The target is a cyclic nucleotide-binding protein from Pseudomonadota, or possibly one domain of it.

Target sequence: MSDEQLASQVRNTCTEFCAALTQDEITQFVHYVSVVELGEREILANPGEIGDSFYLVIGGSIKLLQVDGNREFEVGQIDPGGMVGEMSFFDQQPRTVLLKARKNGAQLLKVNRQMYSRLKIEEPYISANLLEFVIRSLDALVRKLSEQNAELHKQVTGTTPK

Starting minibinder sequence: GAEEIADELDALDKKLVKRISKIASELDDADDVEEKLSIYLRMTREVYKTNKEVEKIMKNFKAPAYVKKELRRYLGLPV

Predicted starting complex, target first:
């Protein structure tokens, strides 16, 4: 796949990330990534690892699974246009969740630490937009999970206590 | 029973809300994107810690399958 074909796919798939970027800027961005293909239920990353890469999903889906002993339970899913692996990459703490492709596999853009460092220096506008996208993604996740917990309490008790 | 589980989940929710609110207050003084990112990463890690505690409560809850399925649905957990 040519860089131009990849940039067009990124524009059409990662619409939120690309919203403030021109086609030329998206074409520059793809010079800093590699494509990763995952097969059916293939593991992308395990909990406990410190991530040296993060990913944009451009095809298929990635499950987020928390592991408790020998049991896995799904806590989320990242669809095309979303980001995965960024927590451990940016705070350099161990991954908290197992990252696994769904049964149809996944296609991802991989940004490793070396390429991210280059992107920051060579394309600071693109890098700033990427970080703003990361922040918006984390904000949405925190809000969703906090709302789900409050909604559960309300449904179990019938009303907010008091 | 279900009432006991609701009390445990309520306690976890109040604890999470308190921790998240404390971390989120740091956003008022955050001036750059990297400070904001660090704050959001810490909040997200607290949410995942709480989800793991919720799963332990659900696993140890002795109830008919349909009751557990209803609670998992409202928590956003796999059924």
């Amino acid at each position: 796949m040519s860089d131009e074909q990849l940039a067009s796919q990124v524009r059409n798939t990662c619409t939120e990330f690309c919203a403030a970027l021109t086609q030329d800027e998206i074409t520059q961005f793809v010079h800093y990534v590699s494509v990763v293909e995952l097969g059916e239920r293939e593991i992308l990353a395990n909990p406990g690892e410190i991530g040296d890469s993060f990913y944009l999903v451009i095809g298929g889906s990635i499950k987020l699974l928390q592991v408790d002993g020998n049991r896995e339970f799904e806590v989320g899913q990242i669809d095309p246009g979303g980001m995965v692996g960024e927590m451990s990459f940016f705070d350099q703490q161990p991954r908290t969740v197992l990252l696994k492709a769904r049964k149809n596999g996944a296609q991802l853009l991989k940004v490793n630490r070396q390429m991210y460092s280059r992107l920051k220096i060579e394309e600071p506008y693109i890098s700033a937009n990427l970080l703003e996208f990361v922040i918006r993604s984390l904000d949405a996740l925190v809000r969703k999970l906090s709302e789900q917990n409050a909604e559960l309490h309300k449904q179990v008790t019938g009303t907010t206590p008091k | 029973g279900a009432e006991e589980i609701a009390d445990e989940l309520d306690a976890l929710d109040k604890k999470l809300v308190k921790r998240i609110s404390k971390i989120a207050s740091e956003l008022d003084d955050a001036d750059d994107v990297e400070e904001k990112l660090s704050i959001y990463l810490r909040m997200t890690r607290e949410v995942y810690k709480t989800n793991k505690e919720v799963e332990k409560i659900m696993k140890n809850f002795k109830a008919p399958a349909y009751v557990k399925k209803e609670l998992r649905r409202y928590l956003g957990l796999p059924v």

All structures and outcomes here come from computational prediction, and none has been measured.

The first variant puts tyrosine in place of Arg45, on the binder's second helix, and the result is a large predicted loss. The arginine forms a salt bridge with target Asp91, hydrogen bonds to the backbone of Pro94 and lies against Met87 and Gln93. Tyrosine exchanges all of this for contact with target Thr96. The site appears to need a positive charge and hydrogen bond donors that a neutral ring cannot match.

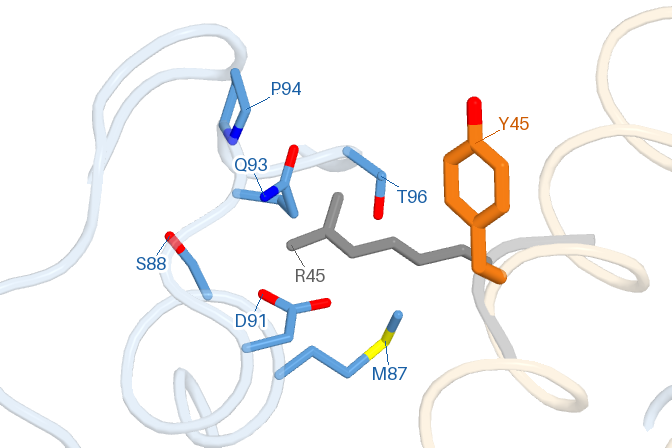
Tyrosine (orange) in place of binder Arg45 (gray), with target residues in blue, including Met87, Asp91, Gln93, Pro94 and Thr96. Here and below, any dashes link polar atoms that lie close in one sampled model; the text goes by what most predictions agree on, which may be fewer bonds.

Leucine in place of Asp13, on the first helix, is predicted to be strongly deleterious. The aspartate rests against target Asn149, whereas the variant cannot be placed reliably on the target, so there are no new contacts to read. A greasy side chain may be a poor match for this polar patch. The starting design remains the parent.

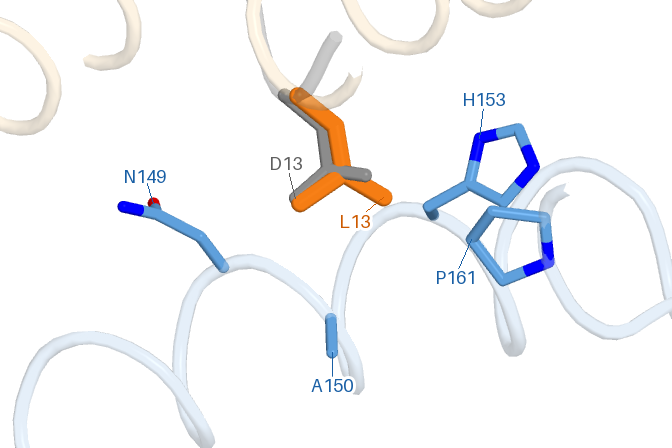
Leucine in place of binder Asp13, with target Asn149, Ala150, His153 and Pro161.

With tyrosine in place of Val47, on the second helix, the design is expected to be a stronger binder. Valine contacts only target Leu145, while the longer tyrosine also reaches Ser146. The binder shifts, so that its Leu9 meets target Val156 and its Asp13 hydrogen bonds to target Asn149 and His153, at the cost of some packing by binder Thr44 and Tyr48. Both the added reach and the new seating may contribute. This variant becomes the parent.

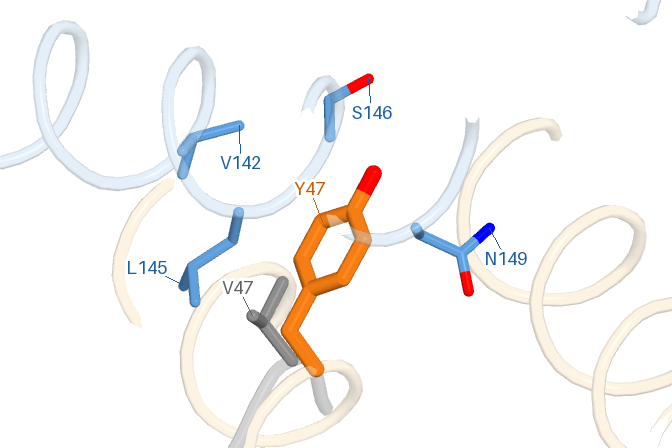
Tyrosine in place of binder Val47, beside target Val142, Leu145, Ser146 and Asn149.

Lysine in place of Leu37, earlier in the second helix, gives a predicted loss. Leucine sits against target Phe90 and Ile135, and lysine keeps both partners and adds Leu131. All are nonpolar, so the cost of bringing a charged amine among them probably outweighs the extra contact. Leucine stays.

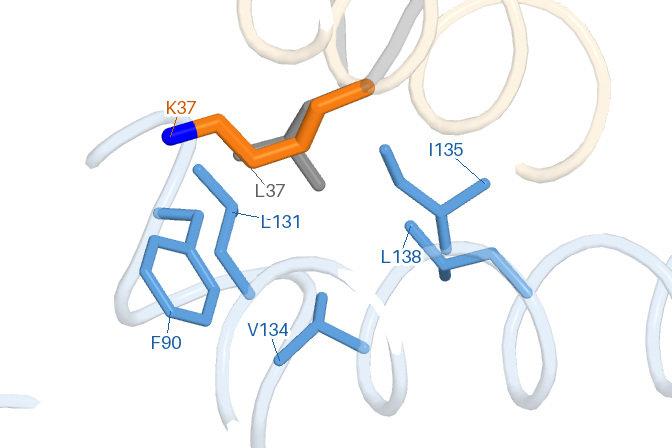
Lysine in place of binder Leu37, among target Phe90, Leu131, Val134, Ile135 and Leu138.

Arginine in place of Glu70, on the third helix, is predicted to be neutral. Neither side chain has a persistent contact with the target, which likely explains why even a charge reversal is tolerated. The mutation is not carried forward.

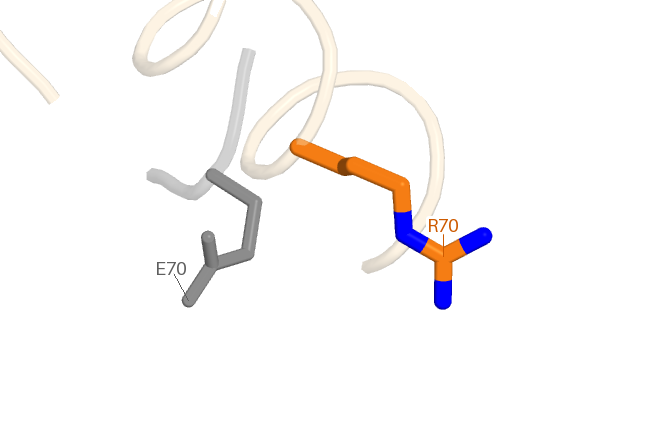
Arginine in place of binder Glu70, with no target residue near enough to show.

Lysine in place of Arg73, on the same helix, leaves predicted binding essentially unchanged. The charge is conserved, and neither residue steadily engages the target. A backbone hydrogen bond between binder Tyr48 and target Gln66 drops out without apparent cost. The parent keeps its arginine.

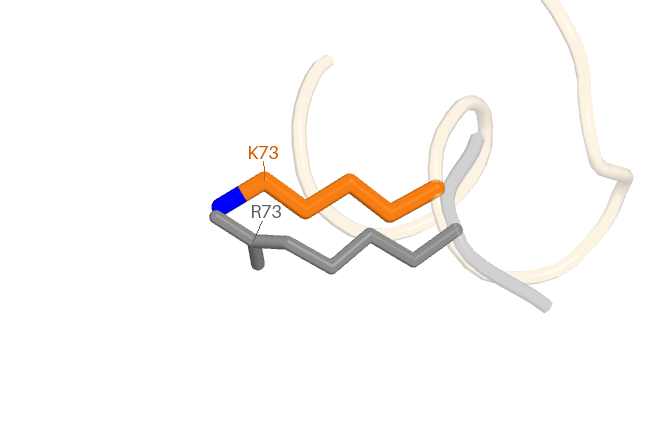
Lysine in place of binder Arg73, with the target too distant to be drawn.

Glutamate in place of Asp13 is predicted to be neutral. In this parent, the aspartate hydrogen bonds to target Asn149 and His153, while glutamate only leans on His153, and the bond between binder Tyr48 and target Gln66 again disappears. Taken with the leucine variant, this suggests that an acidic or polar side chain matters more here than any particular hydrogen bond. Aspartate is retained.

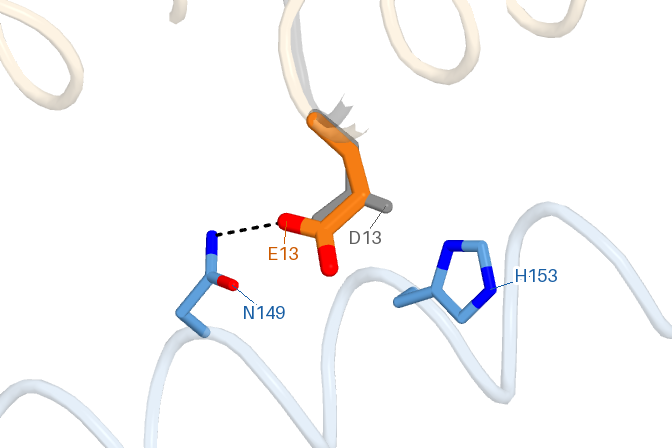
Glutamate in place of binder Asp13, next to target Asn149 and His153.

A variant with aspartate in place of Leu41, on the second helix, is expected to be a much weaker binder. Leucine nestles among target Met87, Phe90, Asp91 and Leu138, and with aspartate no dependable binding arrangement emerges. A short carboxylate would plausibly underfill this largely hydrophobic pocket, bury a charge and repel target Asp91.

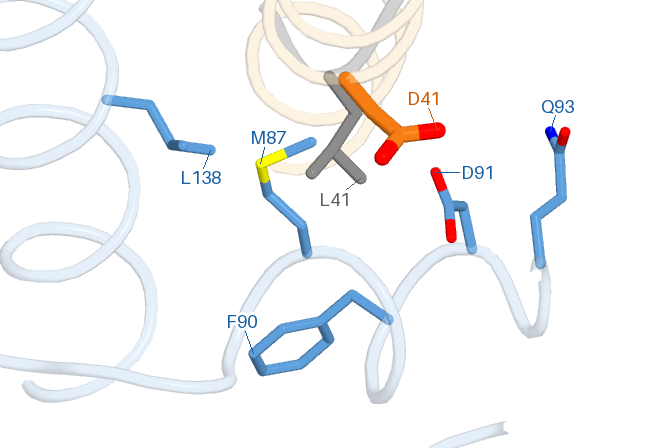
Aspartate in place of binder Leu41, overlaid on the parent's pose, with target Met87, Phe90, Asp91, Gln93 and Leu138.

Isoleucine in place of Leu75, on the third helix, is predicted to be deleterious. Leucine touches target Leu152 and Gln155, but isoleucine reaches only Leu152. Binder Arg72 also stops lying close to the like-charged target Arg71, yet any relief is evidently too small to compensate. Since the two side chains are isomers, shape is the likely cause: isoleucine branches nearer the backbone, which alters its reach and suits a helix less well.

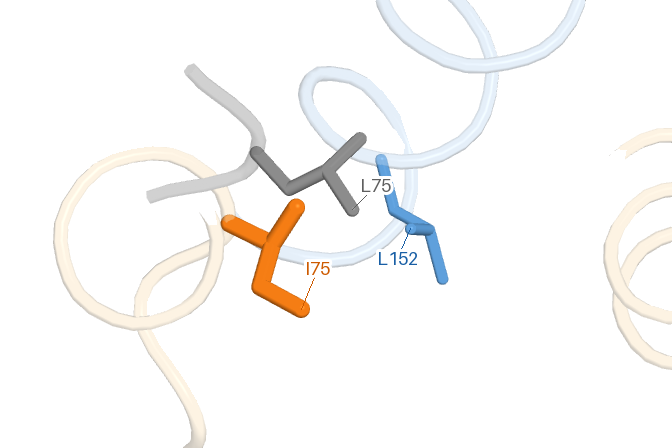
Isoleucine in place of binder Leu75, near target Leu152, with the parent overlaid on the variant's pose.

Arginine in place of Glu55, toward the end of the second helix, brings a predicted gain. Glutamate only lies against target Phe73. Arginine keeps that contact, extends to Leu152 and hydrogen bonds to Gln66, so its length and donor groups seem to let it link the target's strands and helix. As the pose adjusts, binder Thr44 and Tyr47 meet target Val142, and binder Leu9 meets target His153. Binder Asp13 gives up its hydrogen bonds, and Leu16 parts from target Asn149. This variant, carrying Tyr47 and Arg55, becomes the parent.

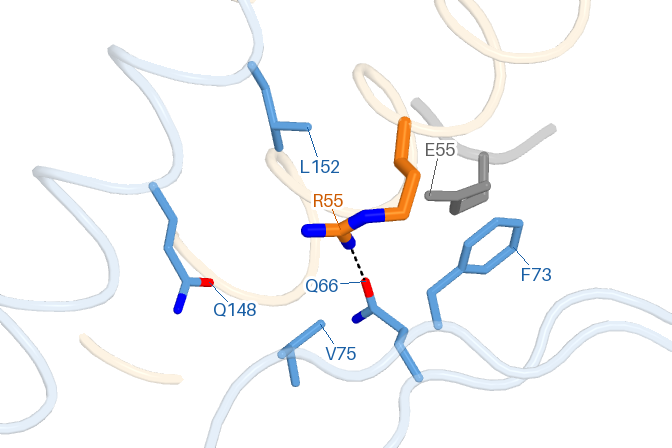
Arginine in place of binder Glu55, with target Gln66, Phe73, Val75, Gln148 and Leu152.

With isoleucine in place of Thr44, midway along the second helix, a weaker binder is expected. Threonine fits among target Met87, Leu141, Val142 and Leu145, and isoleucine adds Leu138. However, the binder moves. Its Asp13 regains a hydrogen bond to target Asn149, but its Leu9, Tyr47 and Tyr48 lose target His153, Val142 and Thr96, respectively. Hydrophobic as the site is, the added bulk may unseat neighboring side chains.

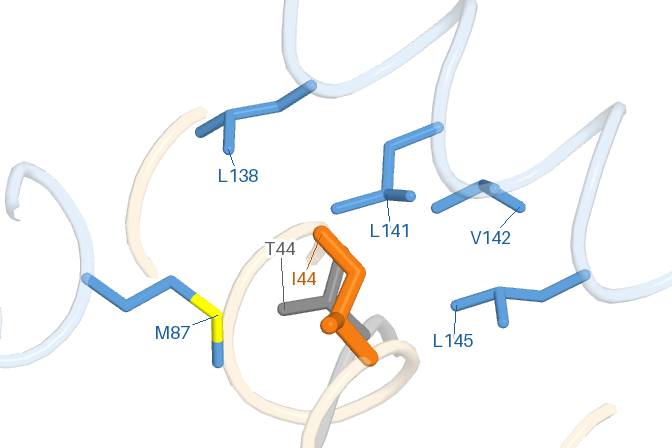
Isoleucine in place of binder Thr44, among target Met87, Leu138, Leu141, Val142 and Leu145.

Aspartate in place of Lys59, late in the second helix, makes no appreciable difference to predicted binding. Lysine lies against target Arg71 despite their like charges, whereas aspartate forms a salt bridge with it and also touches target Phe73. The seemingly better pairing may count for little if water screens charges at this edge of the interface. Lysine stays in the parent.

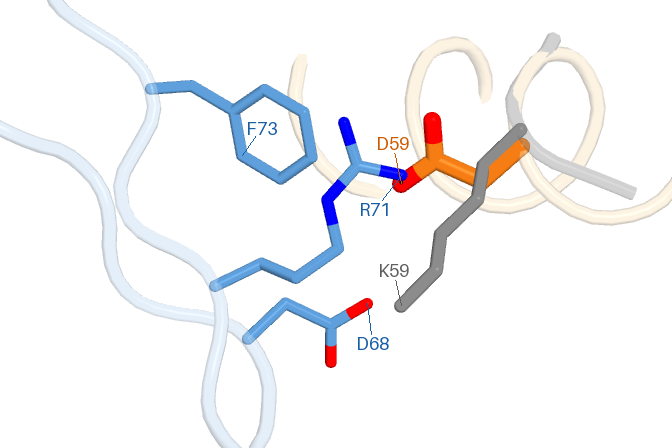
Aspartate in place of binder Lys59, near target Asp68, Arg71 and Phe73.

Glutamine in place of Pro78, in the binder's terminal loop, produces a large predicted loss. Proline only grazes target Thr159, and glutamine has no lasting contact, so the local contacts do not explain the size of the effect. Elsewhere, binder Leu9 and Thr44 lose target His153 and Val142, and binder Asn51 loses its hydrogen bond to target Asn149. Proline's rigidity may support the interface indirectly.

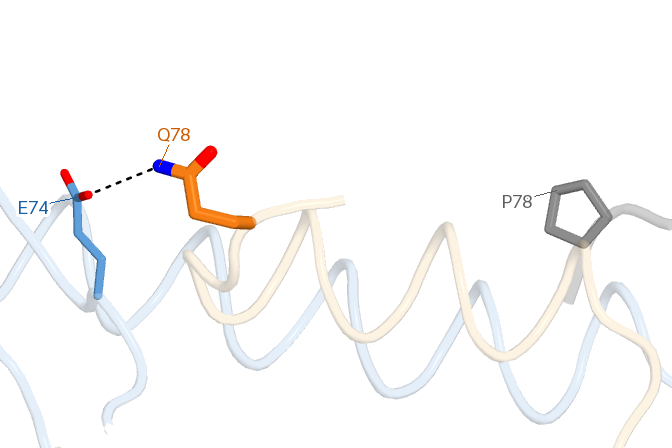
Glutamine in place of binder Pro78, with target Glu74 and the parent overlaid on the variant's pose.

Leucine in place of Val33, at the start of the second helix, is predicted to be neutral. Both residues contact target Leu131 and Ile135. Leucine also reaches target Glu132, and binder Leu37 picks up target Leu131. Valine may already cover the useful hydrophobic surface, and the mutation is not kept.

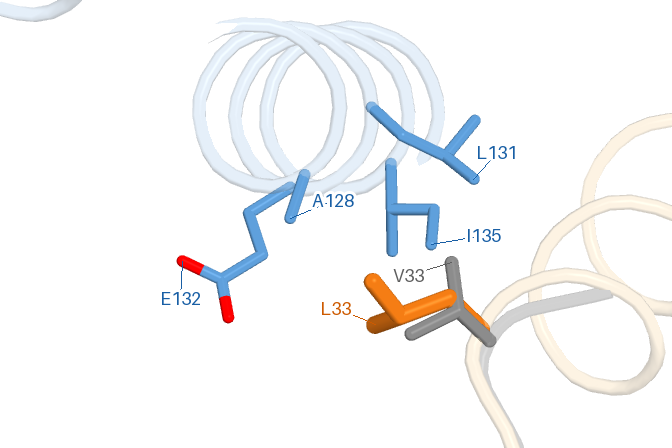
Leucine in place of binder Val33, beside target Ala128, Leu131, Glu132 and Ile135.

Valine in place of Asn51, on the second helix, is expected to make a far weaker binder. Asparagine hydrogen bonds to target Asn149 and the backbone of Leu145, and rests against Asn149 and Leu152. Valine merely brushes target Gln66 and Val75. Binder Thr44 also loses target Val142, and binder Lys52 loses its hydrogen bond to the backbone of target Val67. The amide probably fixes the alignment of the helices through bonds that a nonpolar side chain cannot make.

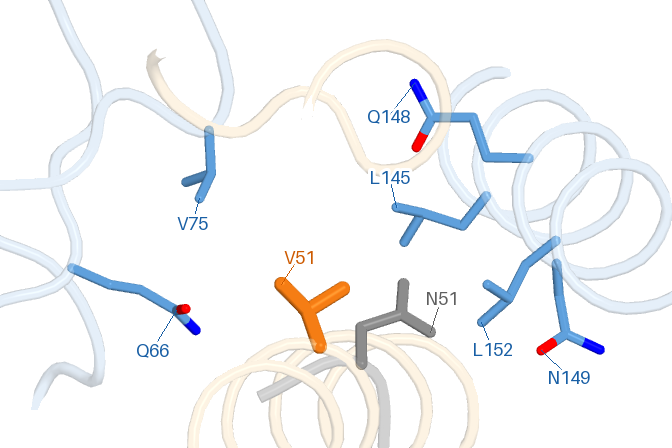
Valine in place of binder Asn51, with target Gln66, Val75, Leu145, Gln148, Asn149 and Leu152.

The best design overall has tyrosine in place of Val47 and arginine in place of Glu55. It represents a large predicted gain over the start, and its interface is modelled with confidence.

Final sequence: GAEEIADELDALDKKLVKRISKIASELDDADDVEEKLSIYLRMTREYYKTNKEVRKIMKNFKAPAYVKKELRRYLGLPV

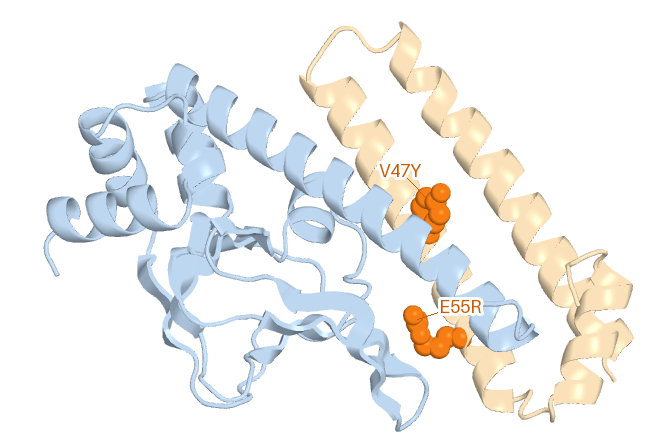
The final complex, with the target in pale blue, the binder in pale orange and the changed side chains, Tyr47 and Arg55, as orange spheres.

The predictions favor a binder whose second helix carries most of the interface, beginning with nonpolar side chains. Binder Val33, Leu37 and Leu41 cover the patch formed by target Met87, Phe90, Leu131, Ile135 and Leu138, with leucine equally acceptable at position 33. Binder position 44 does better with compact threonine than with isoleucine. Binder Tyr40 and Tyr48 add broad aromatic packing, and Tyr40 hydrogen bonds to target Asp139, though no variant tests either.

Around this core, the predictions favor specific polar partners and side chains with reach: binder Arg45 for target Asp91 and the nearby loop backbone, Asn51 for target Asn149 and the Leu145 backbone, Tyr47 along the target helix from Val142 to Asn149, and Arg55 between target Gln66, Phe73 and Leu152. Beyond the second helix, they favor an acidic residue at binder position 13, leucine at 75 and proline at 78.

The mutations to avoid, by these predictions, put charge at binder position 37 or 41, add bulk at 44, make 13 or 51 hydrophobic, or give up Arg45 or Pro78. Little is expected from the changes tried at binder positions 59, 70 and 73. An extra contact alone does not ensure a predicted gain, and seems most useful when it suits the local chemistry and leaves the central helix well seated.